The target is TnpB, an accessory protein of an IS66 family insertion sequence element from an unclassified Anaerobiospirillum. Its binding site spans several strands and the loops and helices beside them, and the binder is a 68-residue minibinder.

Target sequence: MLLPKHTRIIIINKPVNARLGIPGMMNLLFSNSLGLFWDGVEPITVVTFNLKQRICKILTVDDSGITCSSRVLRRGRFQYMLRHELMPTSIKRHELEALLQEGTIKRFNRQRF

Starting binder sequence: MAVIIFPPDDEDELVIFPVSNDPRAIRRAKRVVRRLLRRLRRRGREGSRNYRRYASFLAFLEEKERRQ

Every structure and effect here is computed, with outcomes drawn from comparing predicted interfaces and none from measurement. Each round changes the best design so far, called the parent.

## Round 1

Is I4Y/F60L predicted to bind the target more weakly than the parent, or more strongly? More weakly, most likely. In the parent, Ile4 in the first strand pairs its backbone with target Ile11 and packs against it and Asn13, while Phe60 in the second helix grazes target Leu34 and Gly35. The variant cannot be placed confidently, so neither change can be singled out.

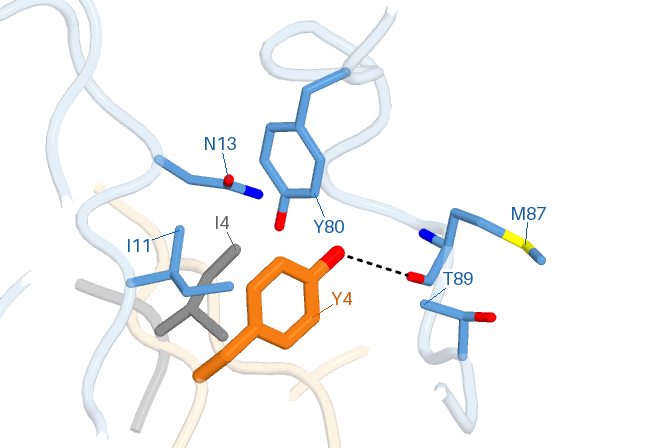
I4Y near target Ile11 and Asn13, with the old side chain gray, the new one orange and target residues blue. Here and below, any dashes link polar atoms that lie close in one sampled model; only those that persist from model to model count as bonds in the text.

## Round 2

Would V3Q hurt the binder's grip? No, it is predicted to improve it. Val3 only brushes the target's strand. Gln3 makes a backbone hydrogen bond to target Ile11, packs against Asn13 and Tyr80, and hydrogen bonds to Tyr80, probably helped by its longer, polar side chain. The strand pairing shifts, with binder Met1 now bonding to target Asn13. This variant becomes the parent.

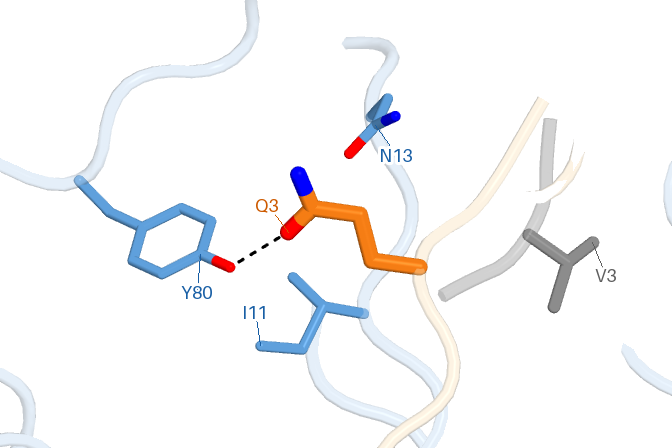
V3Q with target Ile11, Asn13 and Tyr80, the old binder overlaid on the new pose.

## Round 3

Briefly, what does I4M do to binding? Impairs it, by prediction. Ile4 now rests against target Arg8 and Phe37, whereas Met4 just grazes Ile9, and binder Gln3 stops packing on target Tyr80. A branched side chain may fill this spot better than flexible methionine.

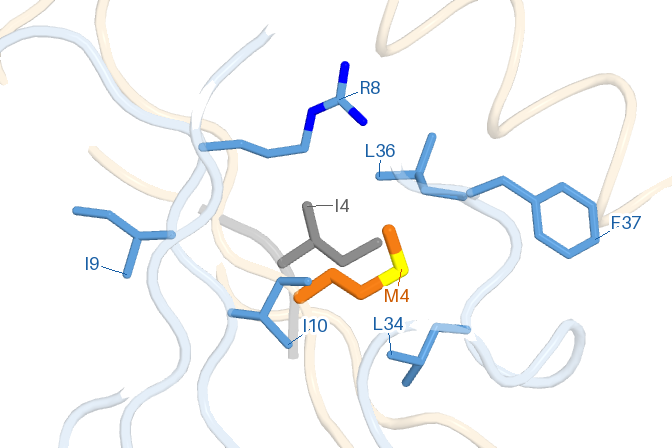
I4M with target Arg8, Ile9 and Phe37.

## Round 4

Is F6M/D12W/F60R expected to bind less well than the parent? Yes, far less well in the prediction. The parent's Phe6 lies against target Arg8 and Phe37, its Phe60 against target Gly35 and Phe37, and its Asp12 backbone bonds to target Arg93. No reliable pose emerges for the variant. Removing aromatic rings around target Phe37 is a plausible cause, but the changes are not separated.

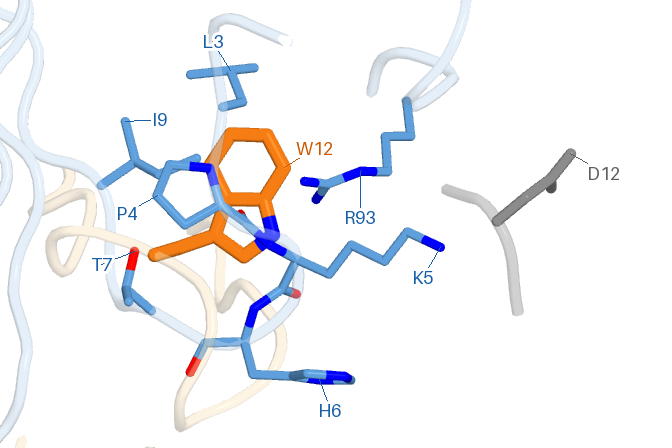
D12W near target His6, Ile9 and Arg93, the variant overlaid on the parent's pose.

## Round 5

Is L14I/R28K predicted to bind more weakly or more strongly? Far more weakly, most likely. Leu14 in the second strand pairs with target Ile91 and packs against it and Arg93, while Arg28 in the first helix leans on target Met87. Although both changes are conservative, the variant's placement is uncertain. Isoleucine's branch near the backbone may fit poorly, though the lysine could also contribute.

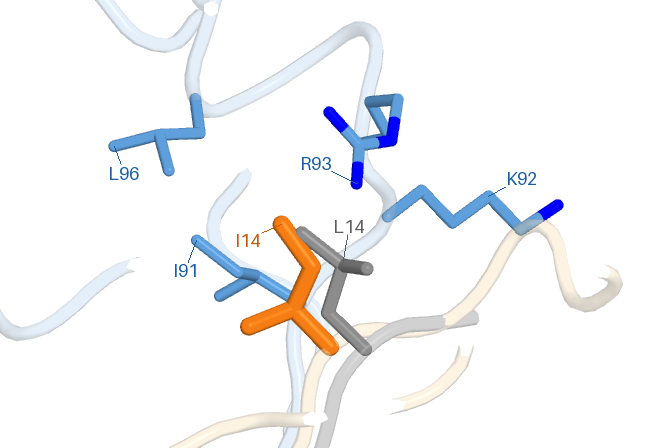
L14I with target Ile91, Arg93 and Leu96.

## Round 6

Would I16Q hurt the grip? Yes, binding is expected to weaken. Gln16 keeps the second strand's backbone bond to target Thr89 and adds a further hydrogen bond there, but gives up Ile16's packing on target Ile91. Binder Gln3 also loses hold of target Tyr80. The polar bond apparently cannot repay the lost hydrophobic contact.

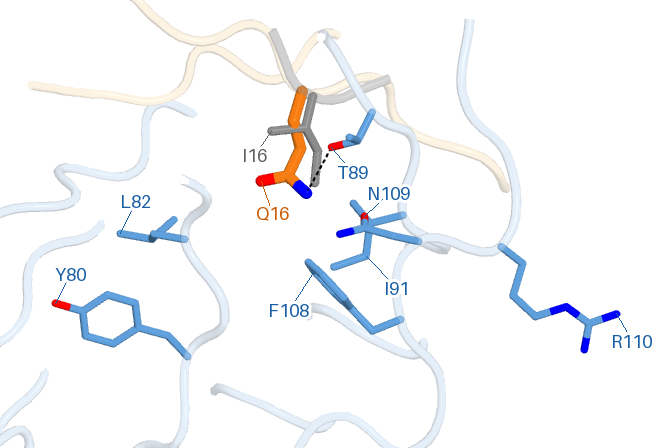
I16Q with target Tyr80, Thr89 and Ile91.

## Round 7

And I4L/E13W? No real effect on predicted binding. Leu4 touches the target more lightly than Ile4. Loop residue Glu13 hydrogen bonds to target Ser90 and forms a salt bridge with Lys92, whereas Trp13 packs along that stretch, and binder Leu14 gains contact with target Leu96. Gains and losses may cancel, and the parent stays.

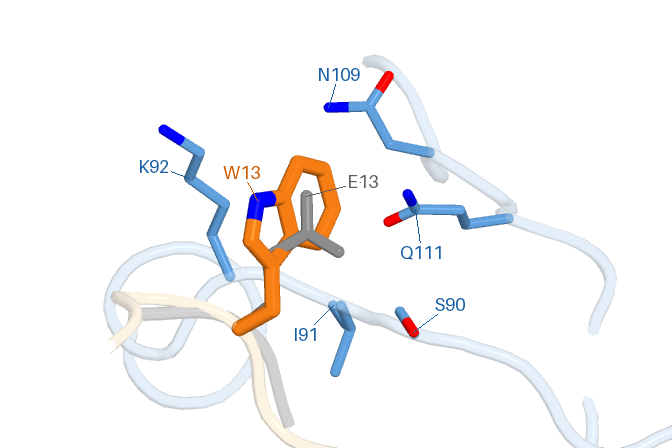
E13W with target Ser90, Ile91 and Lys92.

## Round 8

Is P18S expected to bind less well than the parent? Yes, the prediction is much worse. Pro18 ends the second strand, nestled against the target loop of Glu85, Leu86 and Met87. With serine, no dependable pose is found. Proline's ring probably supplies both a nonpolar surface and a rigid backbone.

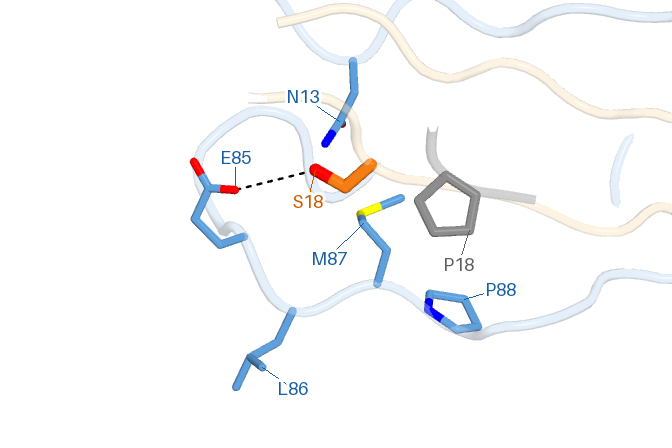
P18S with target Glu85, Leu86 and Met87.

## Round 9

Is E13D/R28A predicted to bind more weakly or more strongly? More strongly, most likely. The shorter Asp13 keeps the salt bridge to target Lys92 but drops the hydrogen bond to Ser90, and Ala28 still packs on target Met87, suggesting that arginine's length is unnecessary. Binder Gln3 gains a bond to the target Leu82 backbone, while binder Asp12 loses its bond to target Arg93. Neither change can be credited alone, and both carry forward.

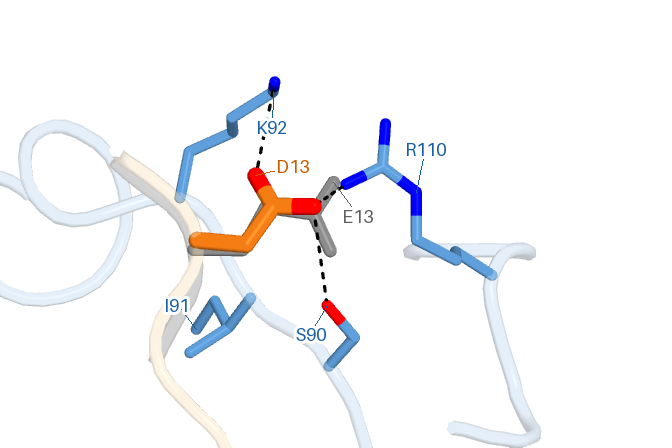
E13D with target Ser90, Ile91 and Lys92.

## Round 10

Would I16L/F17M/S56N hurt the grip? Yes, it is predicted to weaken binding greatly. Leu16 retains the contacts with target Thr89 and Ile91, but Met17 only skims target Pro88, where Phe17 packs. Asn56 loses serine's faint touch on target Phe37, and binder Phe60 slips off that residue too. Aromatic rings pack well on proline, so Phe17 is a reasonable but unproven suspect.

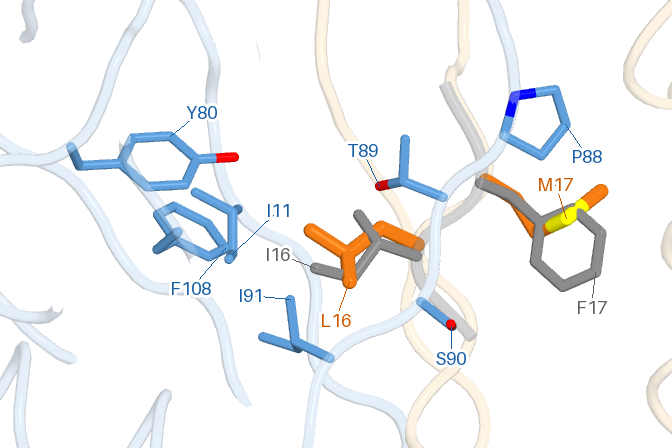
I16L/F17M with target Pro88, Thr89 and Ile91.

## Round 11

Briefly, M1A/P7L/P18H and binding? Impaired, the prediction says. Ala1 loses Met1's backbone bond to target Asn13, and Leu7 keeps target Arg8 but not Pro7's contacts with His6 and Thr7. His18 bonds to the target Arg83 backbone and packs on His84 and Glu85, leaving Leu86 through Pro88. The pose shifts and the first strand slips back to its starting pairing, which no single change can be blamed for.

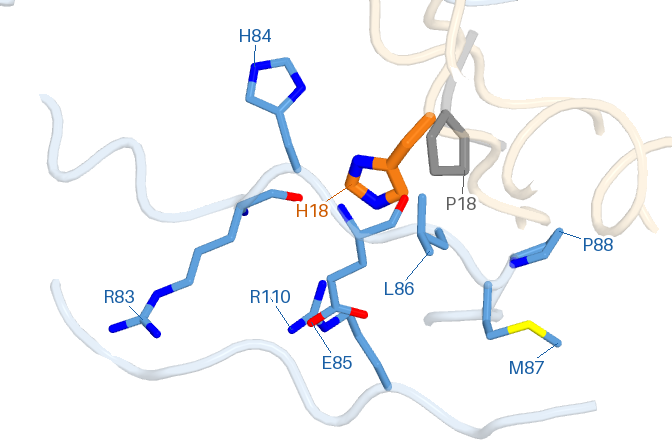
P18H with the target loop from Arg83 to Pro88.

## Round 12

Is D12E/V19I/R53N expected to bind less well than the parent? No, it is predicted to bind better. Arg53 in the second helix forms a salt bridge with target Glu42 but sits close to the likewise positive target Arg8. Neutral Asn53 hydrogen bonds to that arginine instead, plausibly relieving repulsion. Ile19 newly brushes target Leu34 and Leu36, and Glu12 has no stable contact. The credit cannot be divided, and all three changes join the parent.

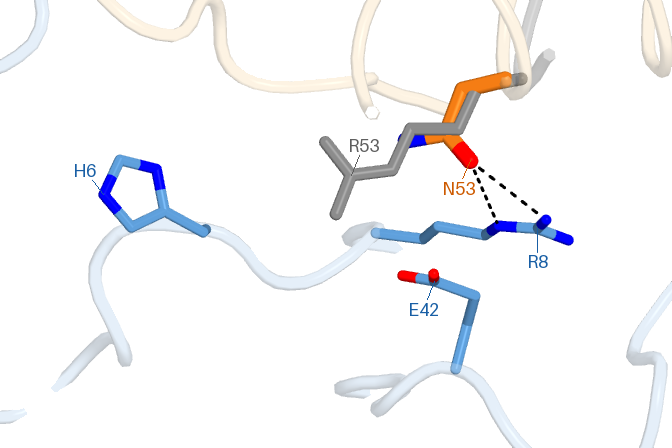
R53N with target His6, Arg8 and Glu42.

## Round 13

Is Q3Y predicted to bind more weakly or more strongly? More strongly, most likely. Tyr3 keeps the backbone bond to target Ile11, packs against Asn13 and Leu82, and replaces glutamine's hydrogen bond to Asn13 with bonds to the backbone of target Leu82 and His84. A broad ring with a polar tip seems well suited to bridging the target's strand and loop. Tyr3 carries forward.

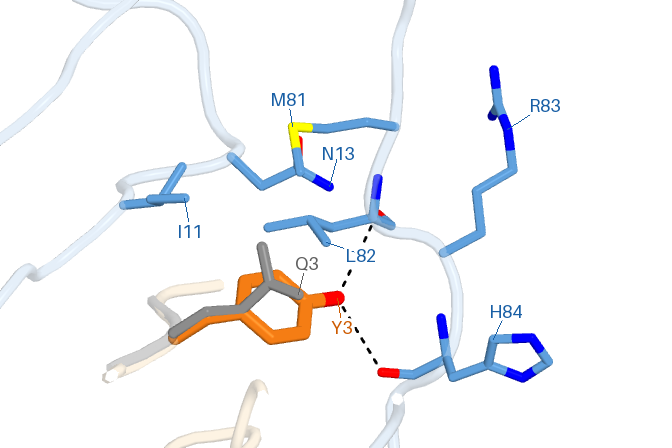
Q3Y with target Ile11, Asn13, Leu82 and His84.

## Round 14

Would Y3L/A28V/R49E hurt the grip? Yes, predicted binding weakens. Leu3 still packs but cannot make tyrosine's bonds to the target loop, while Val28 adds contact with target Pro88. Arg49 in the second helix bonds to target His6 and forms a salt bridge with Glu42; Glu49 holds neither, perhaps repelled by that glutamate. Either polar loss could explain the decline.

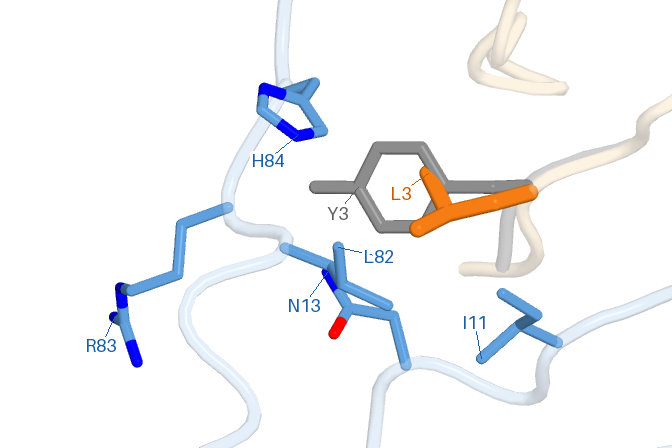
Y3L with target Asn13, Leu82 and His84.

## Round 15

What about D22N/V32I? No appreciable effect on modelled binding. Loop residue Asn22 packs on target Leu86 just as Asp22 does, so the charge seems dispensable. Ile32 in the first helix keeps Val32's contact with target Pro88 but loses Phe113. The parent is retained.

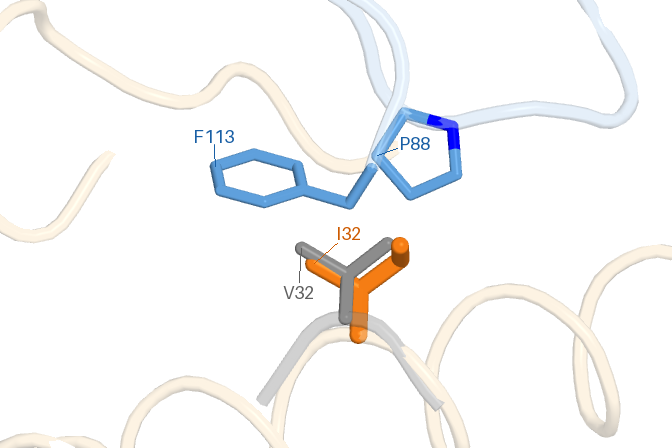
V32I with target Pro88 and Phe113.

## Round 16

Is Y3V/D13E/N53R expected to bind less well than the parent? Yes, according to the prediction. All three positions revert to their starting residues. Val3 holds only target Ile11, losing the loop. Glu13 regains its bond to target Ser90, and Arg53 recovers the salt bridge to target Glu42 along with its uneasy closeness to Arg8. Positions 3 and 53 are the likelier causes, though neither is isolated.

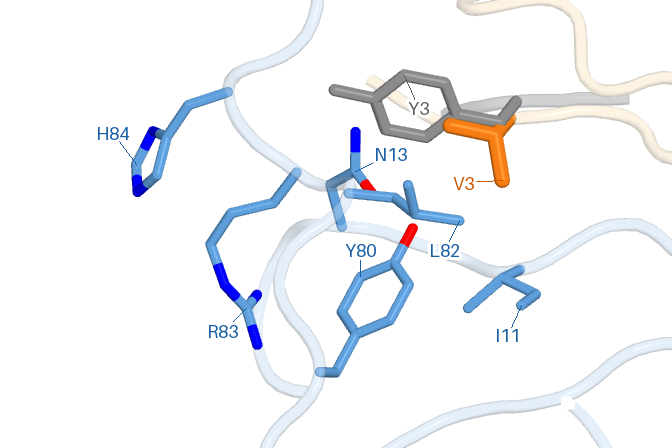
Y3V with target Ile11, Asn13, Leu82 and His84.

## Round 17

Is F6L predicted to bind more weakly or more strongly? Far more weakly, most likely. Leu6 keeps Phe6's packing on target Arg8 and even adds Phe37, so its own contacts do not explain the drop. Elsewhere, binder Pro7, Ile19 and Arg49 lose contacts with target Ile9, Phe37 and His6, respectively, while binder Glu12 gains some. The aromatic ring may favor arginine's positive charge or brace the surrounding interface.

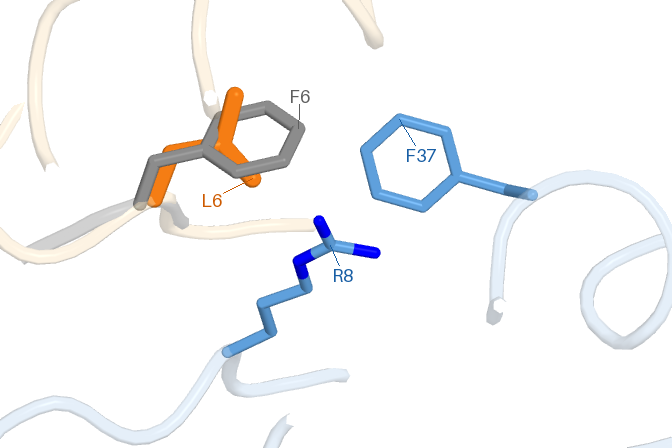
F6L with target Arg8 and Phe37.

## Round 18

Would R31K hurt the grip? No, predicted binding holds steady. Arg31 in the first helix only grazes target Met87, and Lys31 makes no lasting contact, so little seems to be at stake. The change is not kept.

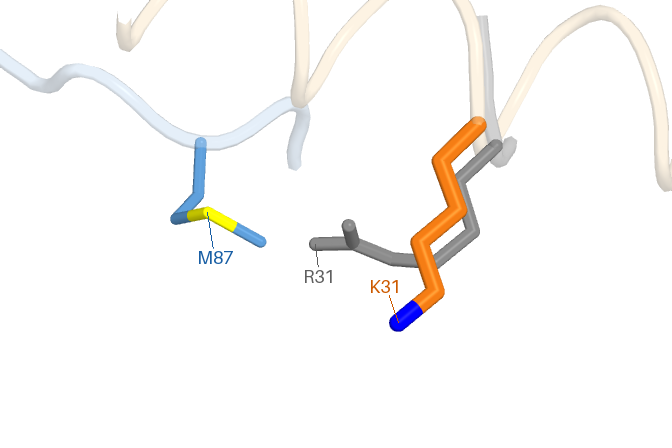
R31K with target Met87.

## Round 19

Briefly, V15H and binding? Essentially no predicted effect. Val15 in the second strand packs on target Phe113, whereas His15 lightly touches target Thr89 and Ser90. Binder Glu12 gains contacts with target Lys92 and Arg93, possibly offsetting that loss and the contacts lost at target Glu85. The parent stands.

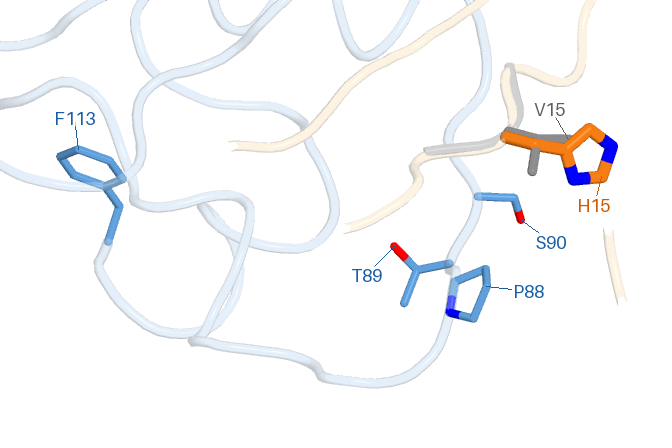
V15H with target Thr89, Ser90 and Phe113.

## What the target favors

The best design comes from round 13 and carries V3Y/D12E/E13D/V19I/R28A/R53N relative to the start. Its interface is confidently modelled, and it is predicted to bind far better than the starting design.

Final binder sequence: MAYIIFPPDDEEDLVIFPISNDPRAIRAAKRVVRRLLRRLRRRGREGSRNYRNYASFLAFLEEKERRQ

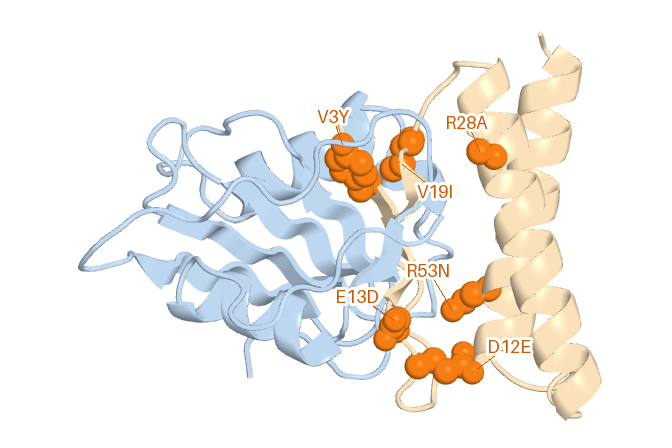
The whole final complex, with the target pale blue, the binder pale orange and side chains that differ from the start as orange spheres.

The predictions favor two binder strands that pair with the target's backbone, one along Ile9 to Asn13 and the other along Thr89 to Ile91. On the first, they favor tyrosine at position 3 to reach the target's Leu82 loop, a branched hydrophobe at 4 beside target Phe37, and phenylalanine just beyond at 6, against target Arg8. On the second, they favor isoleucine at 16 against target Ile91 and proline at 18 against the target's Met87 loop.

Combined changes give more tentative support to binder Leu14, Phe17 and Phe60, a small residue at 28, aspartate at 13 opposite target Lys92, arginine at 49 opposite target Glu42, and neutral asparagine at 53 beside target Arg8. Positions 15, 22, 31 and 32 tolerate the changes tried.

The predictions disfavor methionine at 4, leucine at 6, glutamine at 16 and serine at 18. Less firmly, they also argue against a positive charge at 53 or a negative one at 49, where each would meet a like charge on the target.